Nanobody variants against the Staphylococcus 30S ribosomal protein L7 Ae

The target is the 30S ribosomal protein L7 Ae from Staphylococcus: MNEQQFLNFLGLAMRAGKVKTGESVIITEVKKRRLKLVLIASDASESTKNNIINKCNSYQTPYRIVSNRNDLGDALGKGTRVNVGITDQGFAKKLMSMIDE

The starting nanobody, numbered sequentially along its chain, is: EVKLVESGGGLVQPGGSLRLSCAASGFTGSYDSMAWYRQTPGKQRDLVADITRNGSTKYGDSVKGRFTISRDNTKNTVYLQMNSLKPEDTAVYYCTAVRRRSSRPFLYDLSWGQGTQVTVSS

Predicted starting complex, target first:
Amino acid sequence: MNEQQFLNFLGLAMRAGKVKTGESVIITEVKKRRLKLVLIASDASESTKNNIINKCNSYQTPYRIVSNRNDLGDALGKGTRVNVGITDQGFAKKLMSMIDE
Amino acid sequence: EVKLVESGGGLVQPGGSLRLSCAASGFTGSYDSMAWYRQTPGKQRDLVADITRNGSTKYGDSVKGRFTISRDNTKNTVYLQMNSLKPEDTAVYYCTAVRRRSSRPFLYDLSWGQGTQVTVSS
């Protein structure tokens, strides 16, 4: 499984309406337990990583540090994105299998 | 297996200095970023300083001007020079590193050290 296949599937999740972006939105949705996976760009600032990871750990939300802000943004059809939240368990499980395997 | 090993902690009087080191083992490539965090009992870990592969640094507000982070990319080692130490700097200091996994080049691992105690007391 390569990065382009992962990014293509992330784009499918976006088109299906299963993606949230924006640090404040992600934190809010994690607190409400609405996110099934949080993706963090490898080039996000350390303070952003720390803030998001602490919240994910507190609310038992899976996260992965992947890719970079340009590629994540491009996959969503948007400008750069350092945080991407997945609201659907099925998409989240598939994305994690692509990342982990 | 990647391990981060901190050293250089200890007991020091207010106004004193310590130099922390963090050496990586089990991985010989370059880290994308390395950082120091600190934690007092019952509190969340706070970012003290971070340094990227290209040498860009950031500092927490309470340590600016007193602490300096540096790294030796050839040894995958990060240092924290702590000057003008205060009692409120007392904490366990943790080294962290972000690295790209070689077998999965779009997946990154965040590694934490075990921590080293710094105590500033007269």

Every structure described here, and every gain or loss in binding, is a computational estimate rather than a measurement.

The first mutant carries R104S in CDR3. The binder's Arg104 hydrogen-bonds to the backbone of target Ile99 and Glu101 and rests against Glu101. Predicted binding is greatly diminished by the replacement. No reliable pose emerges, but serine is probably too short to reach the target's C-terminus. The starting design remains the baseline.

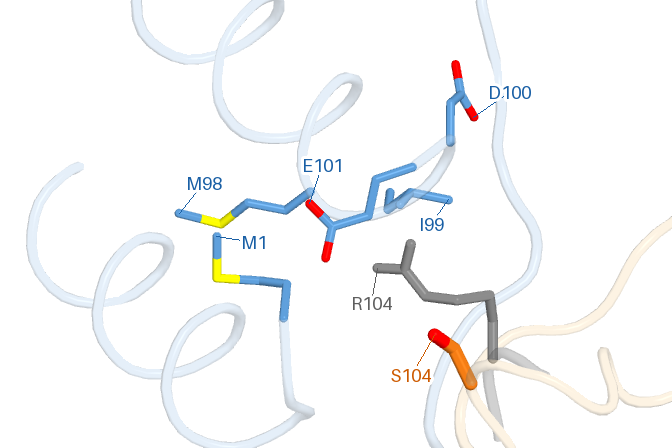
R104S, with the old side chain gray, the new one orange, and target Met1 and Met98 to Glu101 blue. Only one of the repeated predictions is pictured each time, with dashes for its possible hydrogen bonds; the text counts only contacts that most of the models share.

L107V shortens a CDR3 side chain that lies against target Ile99. It is a large predicted gain for binding and joins the baseline. Val107 keeps that contact while binder Phe106 loses its own with Ile99. Binder Arg101 takes over the bond to the Ile99 backbone from Arg104, which forms a salt bridge with target Glu101, and framework Gln44 meets target Asn54. The smaller side chain may let the loop settle more favorably.

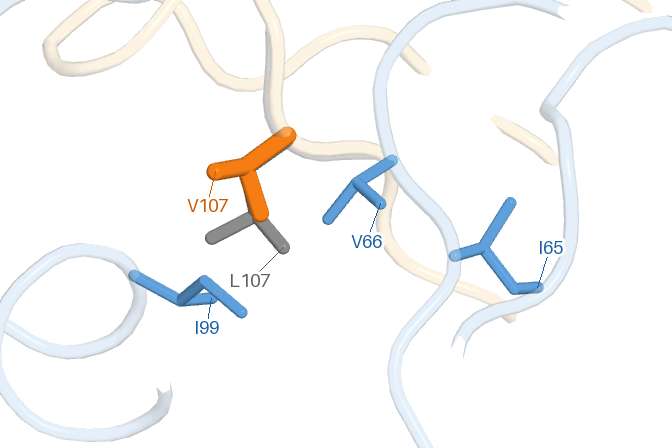
L107V beside target Ile65, Val66 and Ile99.

R104Y and Y108L come together. Binder Arg104 now bonds to the backbone of target Met1 and Met98 and pairs with Glu101, while Tyr108 in CDR3 touches target Ser42 and Ile65, sharing a backbone hydrogen bond with the latter. Modelled affinity drops far below the baseline. The mutant has no dependable pose, and this pair alone cannot show which replacement is responsible.

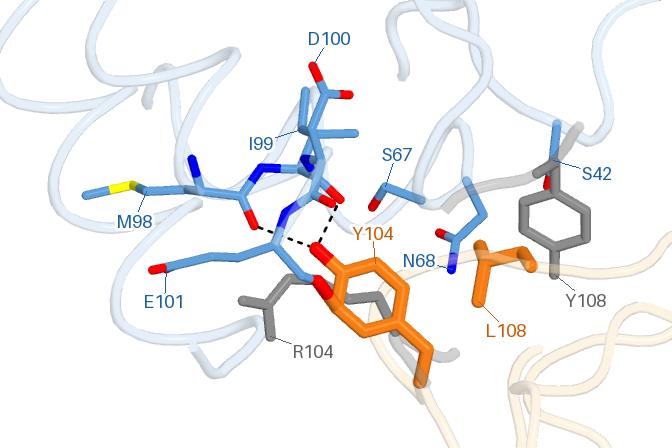
R104Y and Y108L with target Ser42, Ser67, Asn68 and Met98 to Glu101.

S33V alters a CDR1 serine that hydrogen-bonds to target Glu46. Binding is expected to fall. Val33 still touches Glu46, but the bond is gone, as is the one from framework Tyr37 to the same glutamate. A likely cost is placing a nonpolar group beside a carboxylate while taking away its hydrogen-bond partners.

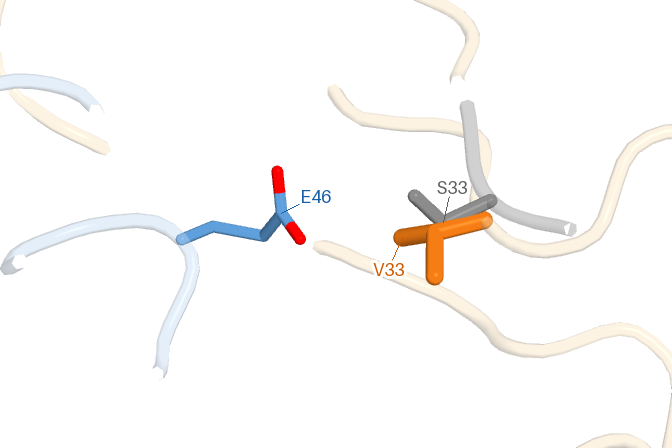
S33V next to target Glu46.

F106M replaces a CDR3 ring that sits against target Asn2, Glu3 and Phe6, at a position whose backbone bonds to that of target Ser67. It renders the binder far less sticky in the prediction. The new contacts are uncertain, though a flexible methionine may be a poor substitute for a flat ring against the target's first helix.

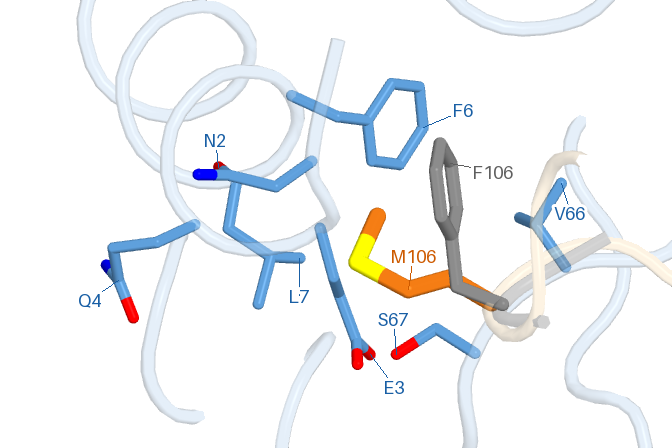
F106M laid onto the baseline pose, near target Asn2, Glu3, Phe6 and Ser67.

F106Y keeps that ring, which faces target Asn2, Glu3 and Phe6, and adds a hydroxyl. Computed binding is sharply diminished by it. The binder cannot be placed with confidence. One inference is that the site has no room for the hydroxyl, or no partner to compensate for burying it.

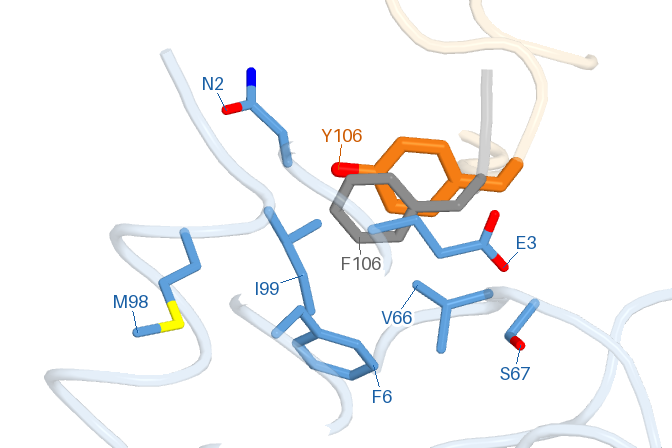
F106Y among target Asn2, Glu3, Phe6, Ser67 and Ile99.

Y108L, now alone, removes the ring that contacts target Ser42 and Ile65. It is a large predicted loss for binding. Leu108 retains both contacts and the backbone bond to Ile65, but binder Ser33 and Asp50 lose their hold on target Glu46. The ring may help orient the whole nanobody. This replacement could by itself account for the result of the earlier pair, although that does not make R104Y harmless.

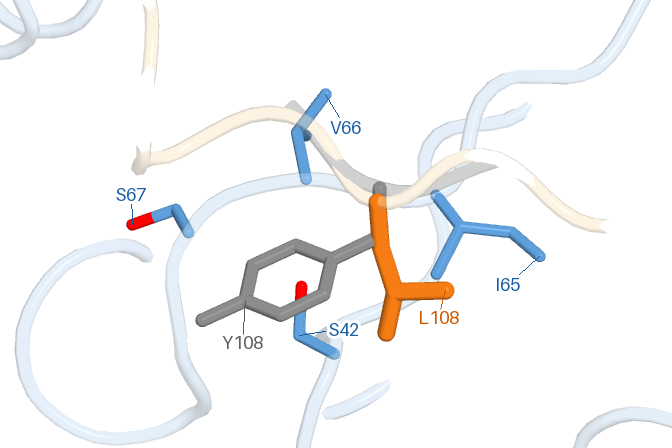
Y108L against target Ser42, Ile65, Val66 and Ser67.

V98L lengthens a CDR3 residue that only grazes target Glu46. Predicted affinity improves over the baseline, and the replacement is carried forward with L107V. Leu98 reaches target Ile65, and binder Tyr108 adds a contact with target Val66. The extra length plausibly extends the hydrophobic cover over this target strand.

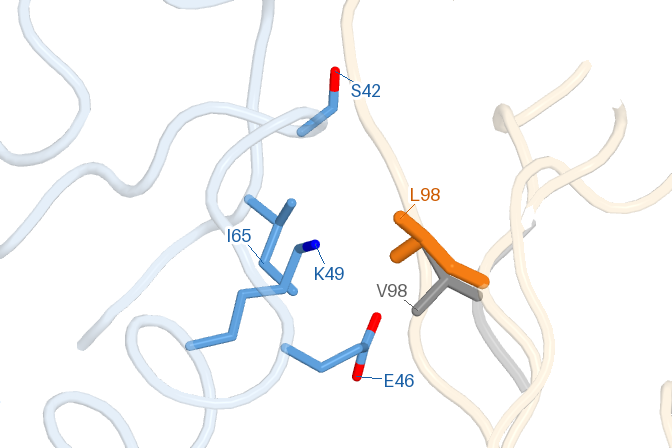
V98L with target Ser42, Glu46, Lys49 and Ile65.

D50K and R104F are combined. Asp50 in CDR2 lies against target Glu46, while binder Arg104 bonds to the backbone of target Met1 and Met98, touches Ile99 and pairs with Glu101. Binding is expected to fall steeply. Lys50 makes a salt bridge with Glu46, but Phe104 keeps only packing against Ile99 and Glu101. Framework contacts with target Asn50 disappear, and binder Arg101 approaches the like-charged target Arg64. These costs seem to outweigh the new ion pair, though the two replacements cannot be separated.

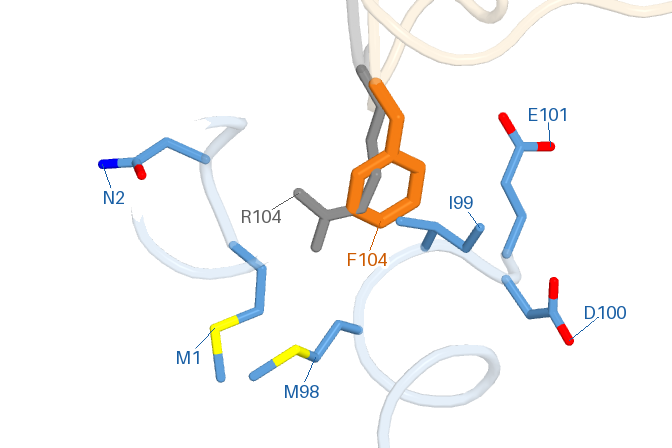
R104F near target Met1, Asn2 and Met98 to Glu101.

R104N puts a short amide in place of the arginine that links target Met1, Met98 and Glu101. The modelled binder becomes much less sticky, and its position on the target is unresolved. Asparagine can donate hydrogen bonds, so polarity alone appears insufficient without arginine's reach or charge.

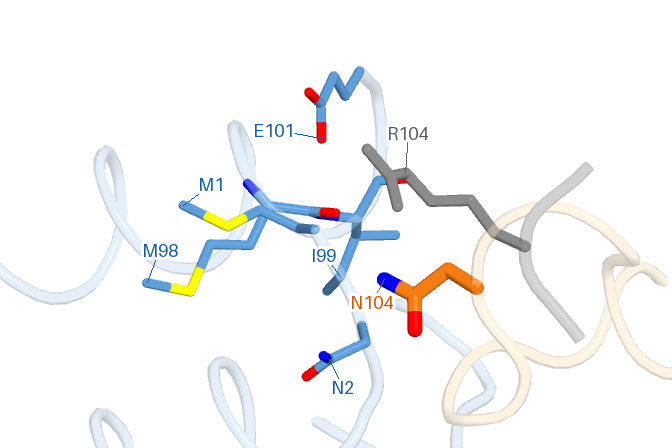
R104N overlaid on the baseline pose, with target Met1, Met98, Ile99 and Glu101.

Y108F and L110Y change two CDR3 residues. Tyr108 covers target Ser42, Ile65 and Val66, and Leu110 touches only Ile65. Predicted binding is enhanced, and both replacements enter the baseline. Phe108 preserves the old contacts, while Tyr110 spreads across target Glu46, Lys49, Ile53 and Ile65 and hydrogen-bonds to Glu46. Framework Tyr37 and Leu47 add packing on the same helix, although binder Ser33 and Arg45 lose hydrogen bonds to it. Tyr110 may help by bridging helix and strand, but neither replacement is tested alone.

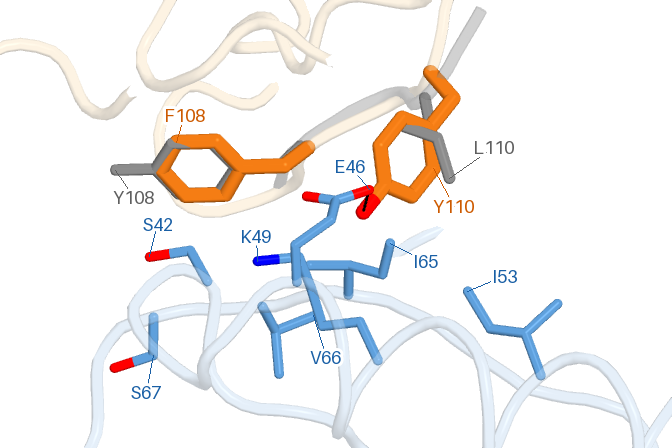
Y108F and L110Y with target Ser42, Glu46, Lys49, Ile53, Ile65 and Val66.

R104S is paired with Y110G. In this baseline Arg104 bonds to the backbone of target Met98 and touches Glu101, and Tyr110 spans target Glu46, Lys49, Ile53 and Ile65. The pair is a heavy loss for computed binding, with no trustworthy pose. R104S was already costly in the starting design, so the price of deleting the tyrosine side chain remains unknown.

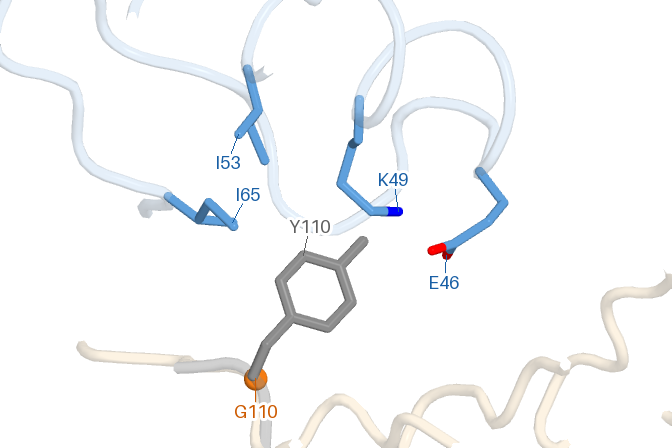
Y110G laid onto the baseline pose, facing target Glu46, Lys49, Ile53 and Ile65.

F108I exchanges the ring over target Ser42, Ile65 and Val66 for a branched aliphatic group. Predicted affinity is greatly diminished versus the baseline. The contacts cannot be read reliably, but together with Y108L the result suggests that this surface prefers a broad aromatic face to hydrophobicity alone.

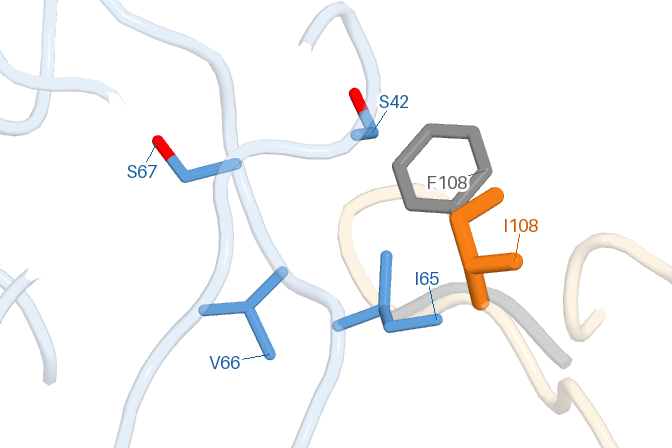
F108I beside target Ser42, Ile65, Val66 and Ser67.

V107G removes the side chain that meets target Ile99. Binding is expected to fall a long way. Gly107 merely brushes target Ile65 and Val66. Binder Phe106 picks up Ile99, and binder Arg101 gains a salt bridge with target Asp100 but nears target Arg64. Glycine probably sacrifices packing and loosens the loop, leaving valine as the best fit of the three sizes tried.

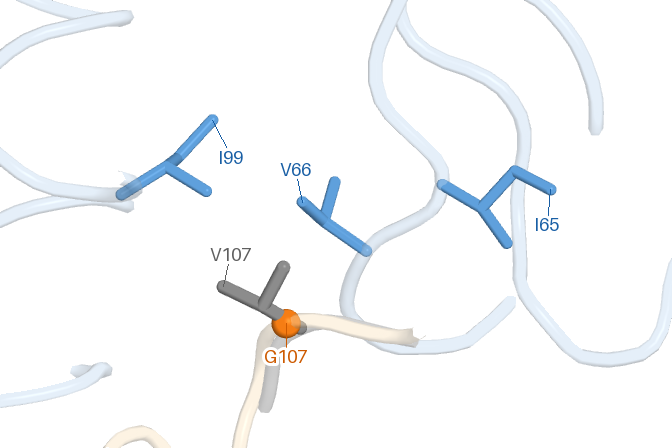
V107G near target Ile65, Val66 and Ile99.

F106G strips away the ring that contacts target Asn2, Glu3 and Phe6. This leaves the binder far less sticky in the calculation, without a well-defined pose. As with methionine and tyrosine, the simplest reading is that the site fits a plain phenyl ring closely.

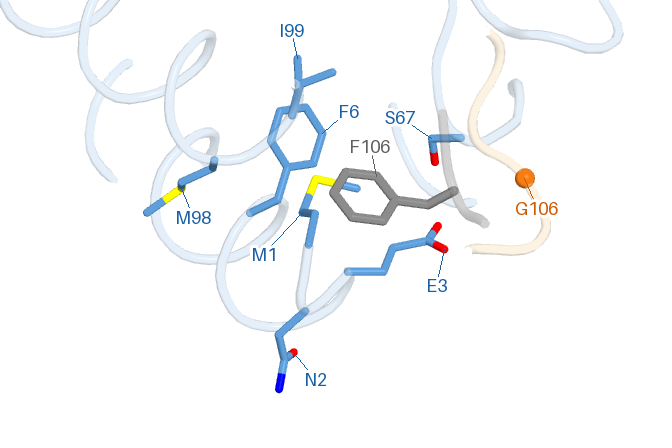
F106G with target Asn2, Glu3, Phe6, Ser67 and Ile99.

L98F and F106Y enlarge the binder's leucine on target Ile65 and its phenylalanine on target Asn2, Glu3 and Phe6. Predicted binding is strongly diminished, and no convincing complex results. Because F106Y alone brought a large loss earlier, this mutant says little about whether binder position 98 accepts a ring.

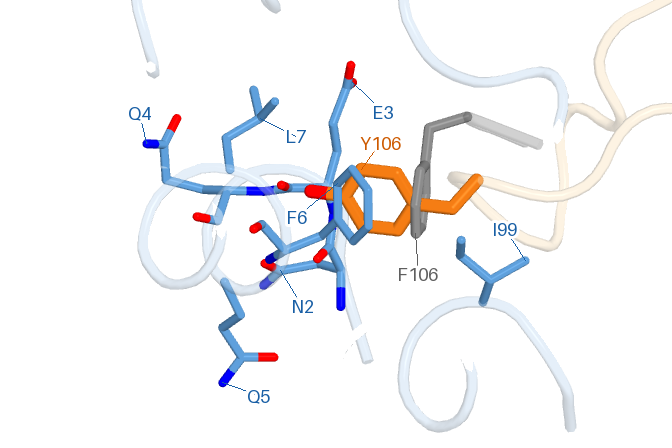
F106Y overlaid on the baseline pose, near target Asn2 to Leu7 and Ile99.

D50Y and R104V replace the aspartate beside target Glu46 and the arginine that engages target Met98 and Glu101. Together they are a large predicted loss. Tyr50 still contacts Glu46, whereas Val104 touches only target Ile99. Binder Ala35, Leu47 and Leu98 part from target Glu46, Ser47 and Ile65, respectively. The missing arginine hydrogen bond, crowding by the tyrosine, or both could be responsible.

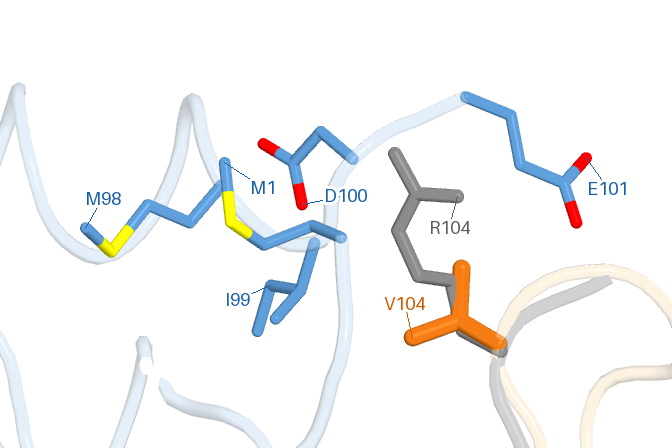
R104V with target Met1 and Met98 to Glu101.

S103H and F106K alter a CDR3 serine that scarcely reaches target Glu101 and the ring on target Asn2, Glu3 and Phe6. Computed affinity sinks far below the baseline, and the binding geometry is uncertain. Lysine is the likelier cause, given the other replacements of Phe106, but a contribution from histidine cannot be excluded.

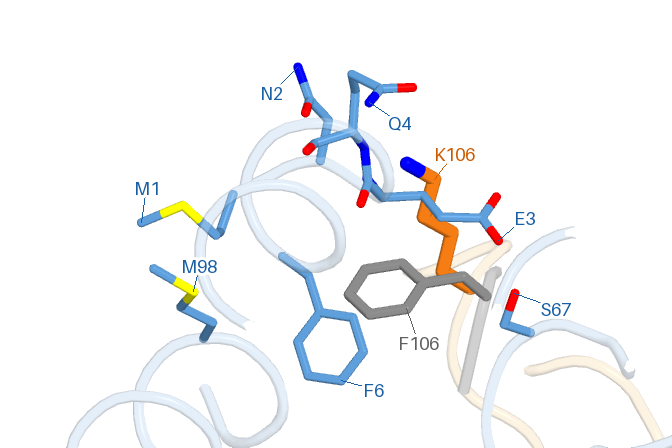
F106K laid onto the baseline pose, among target Asn2, Glu3, Phe6 and Ser67.

L98E introduces a carboxylate where the binder's leucine leans on target Ile65. Binding is expected to fall sharply. There is no secure pose to inspect, but a charge would plausibly be unwelcome against isoleucine and might also repel nearby target Glu46.

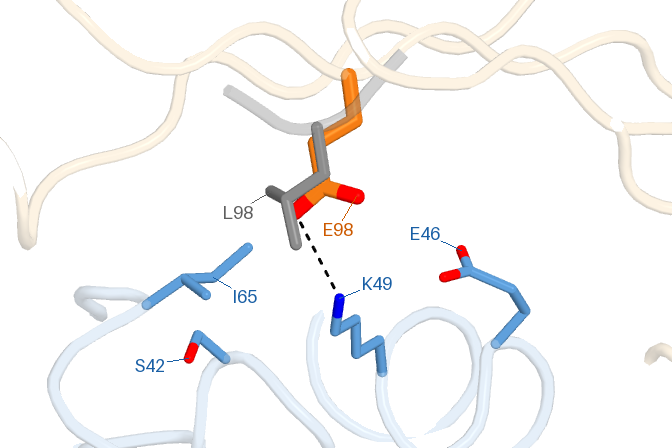
L98E with target Ser42, Glu46, Lys49 and Ile65.

The best design overall carries V98L, L107V, Y108F and L110Y. It has a confidently modelled interface and is predicted to bind far better than the start.

Its sequence is: EVKLVESGGGLVQPGGSLRLSCAASGFTGSYDSMAWYRQTPGKQRDLVADITRNGSTKYGDSVKGRFTISRDNTKNTVYLQMNSLKPEDTAVYYCTALRRRSSRPFVFDYSWGQGTQVTVSS

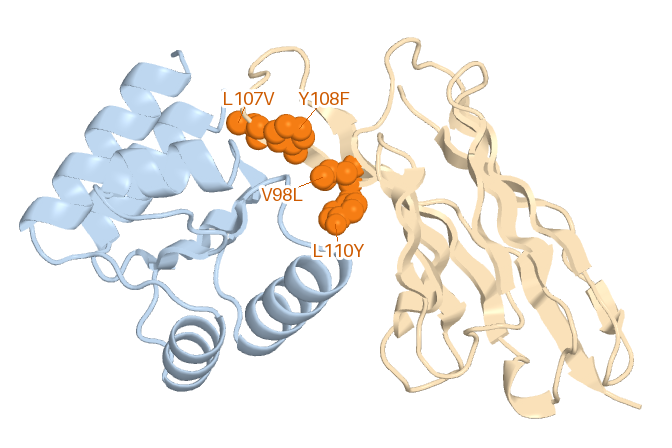
The whole final complex, with the target pale blue, the binder pale orange and the side chains that differ from the start as orange spheres.

The predictions favor a binder whose CDR3 forms backbone hydrogen bonds with target Ile65 and Ser67 and surrounds them with well-fitted hydrophobic side chains. On the binder, that means phenylalanine at 106 against the target's N-terminal helix, a compact valine at 107 on target Ile99, an aromatic ring at 108 over the strand, and leucine at 98 reaching target Ile65. Tyrosine at 110, favored in combination with Phe108, extends this patch to the helix bearing target Glu46.

Around that core, the predictions favor arginine at binder position 104 to reach the target's C-terminus, and hydroxyl donors such as binder Tyr37 and Tyr110 for target Glu46. They disfavor every tested substitute for binder Arg104 or Phe106, along with aliphatic residues at 108, glycine at 107, glutamate at 98 and valine at 33.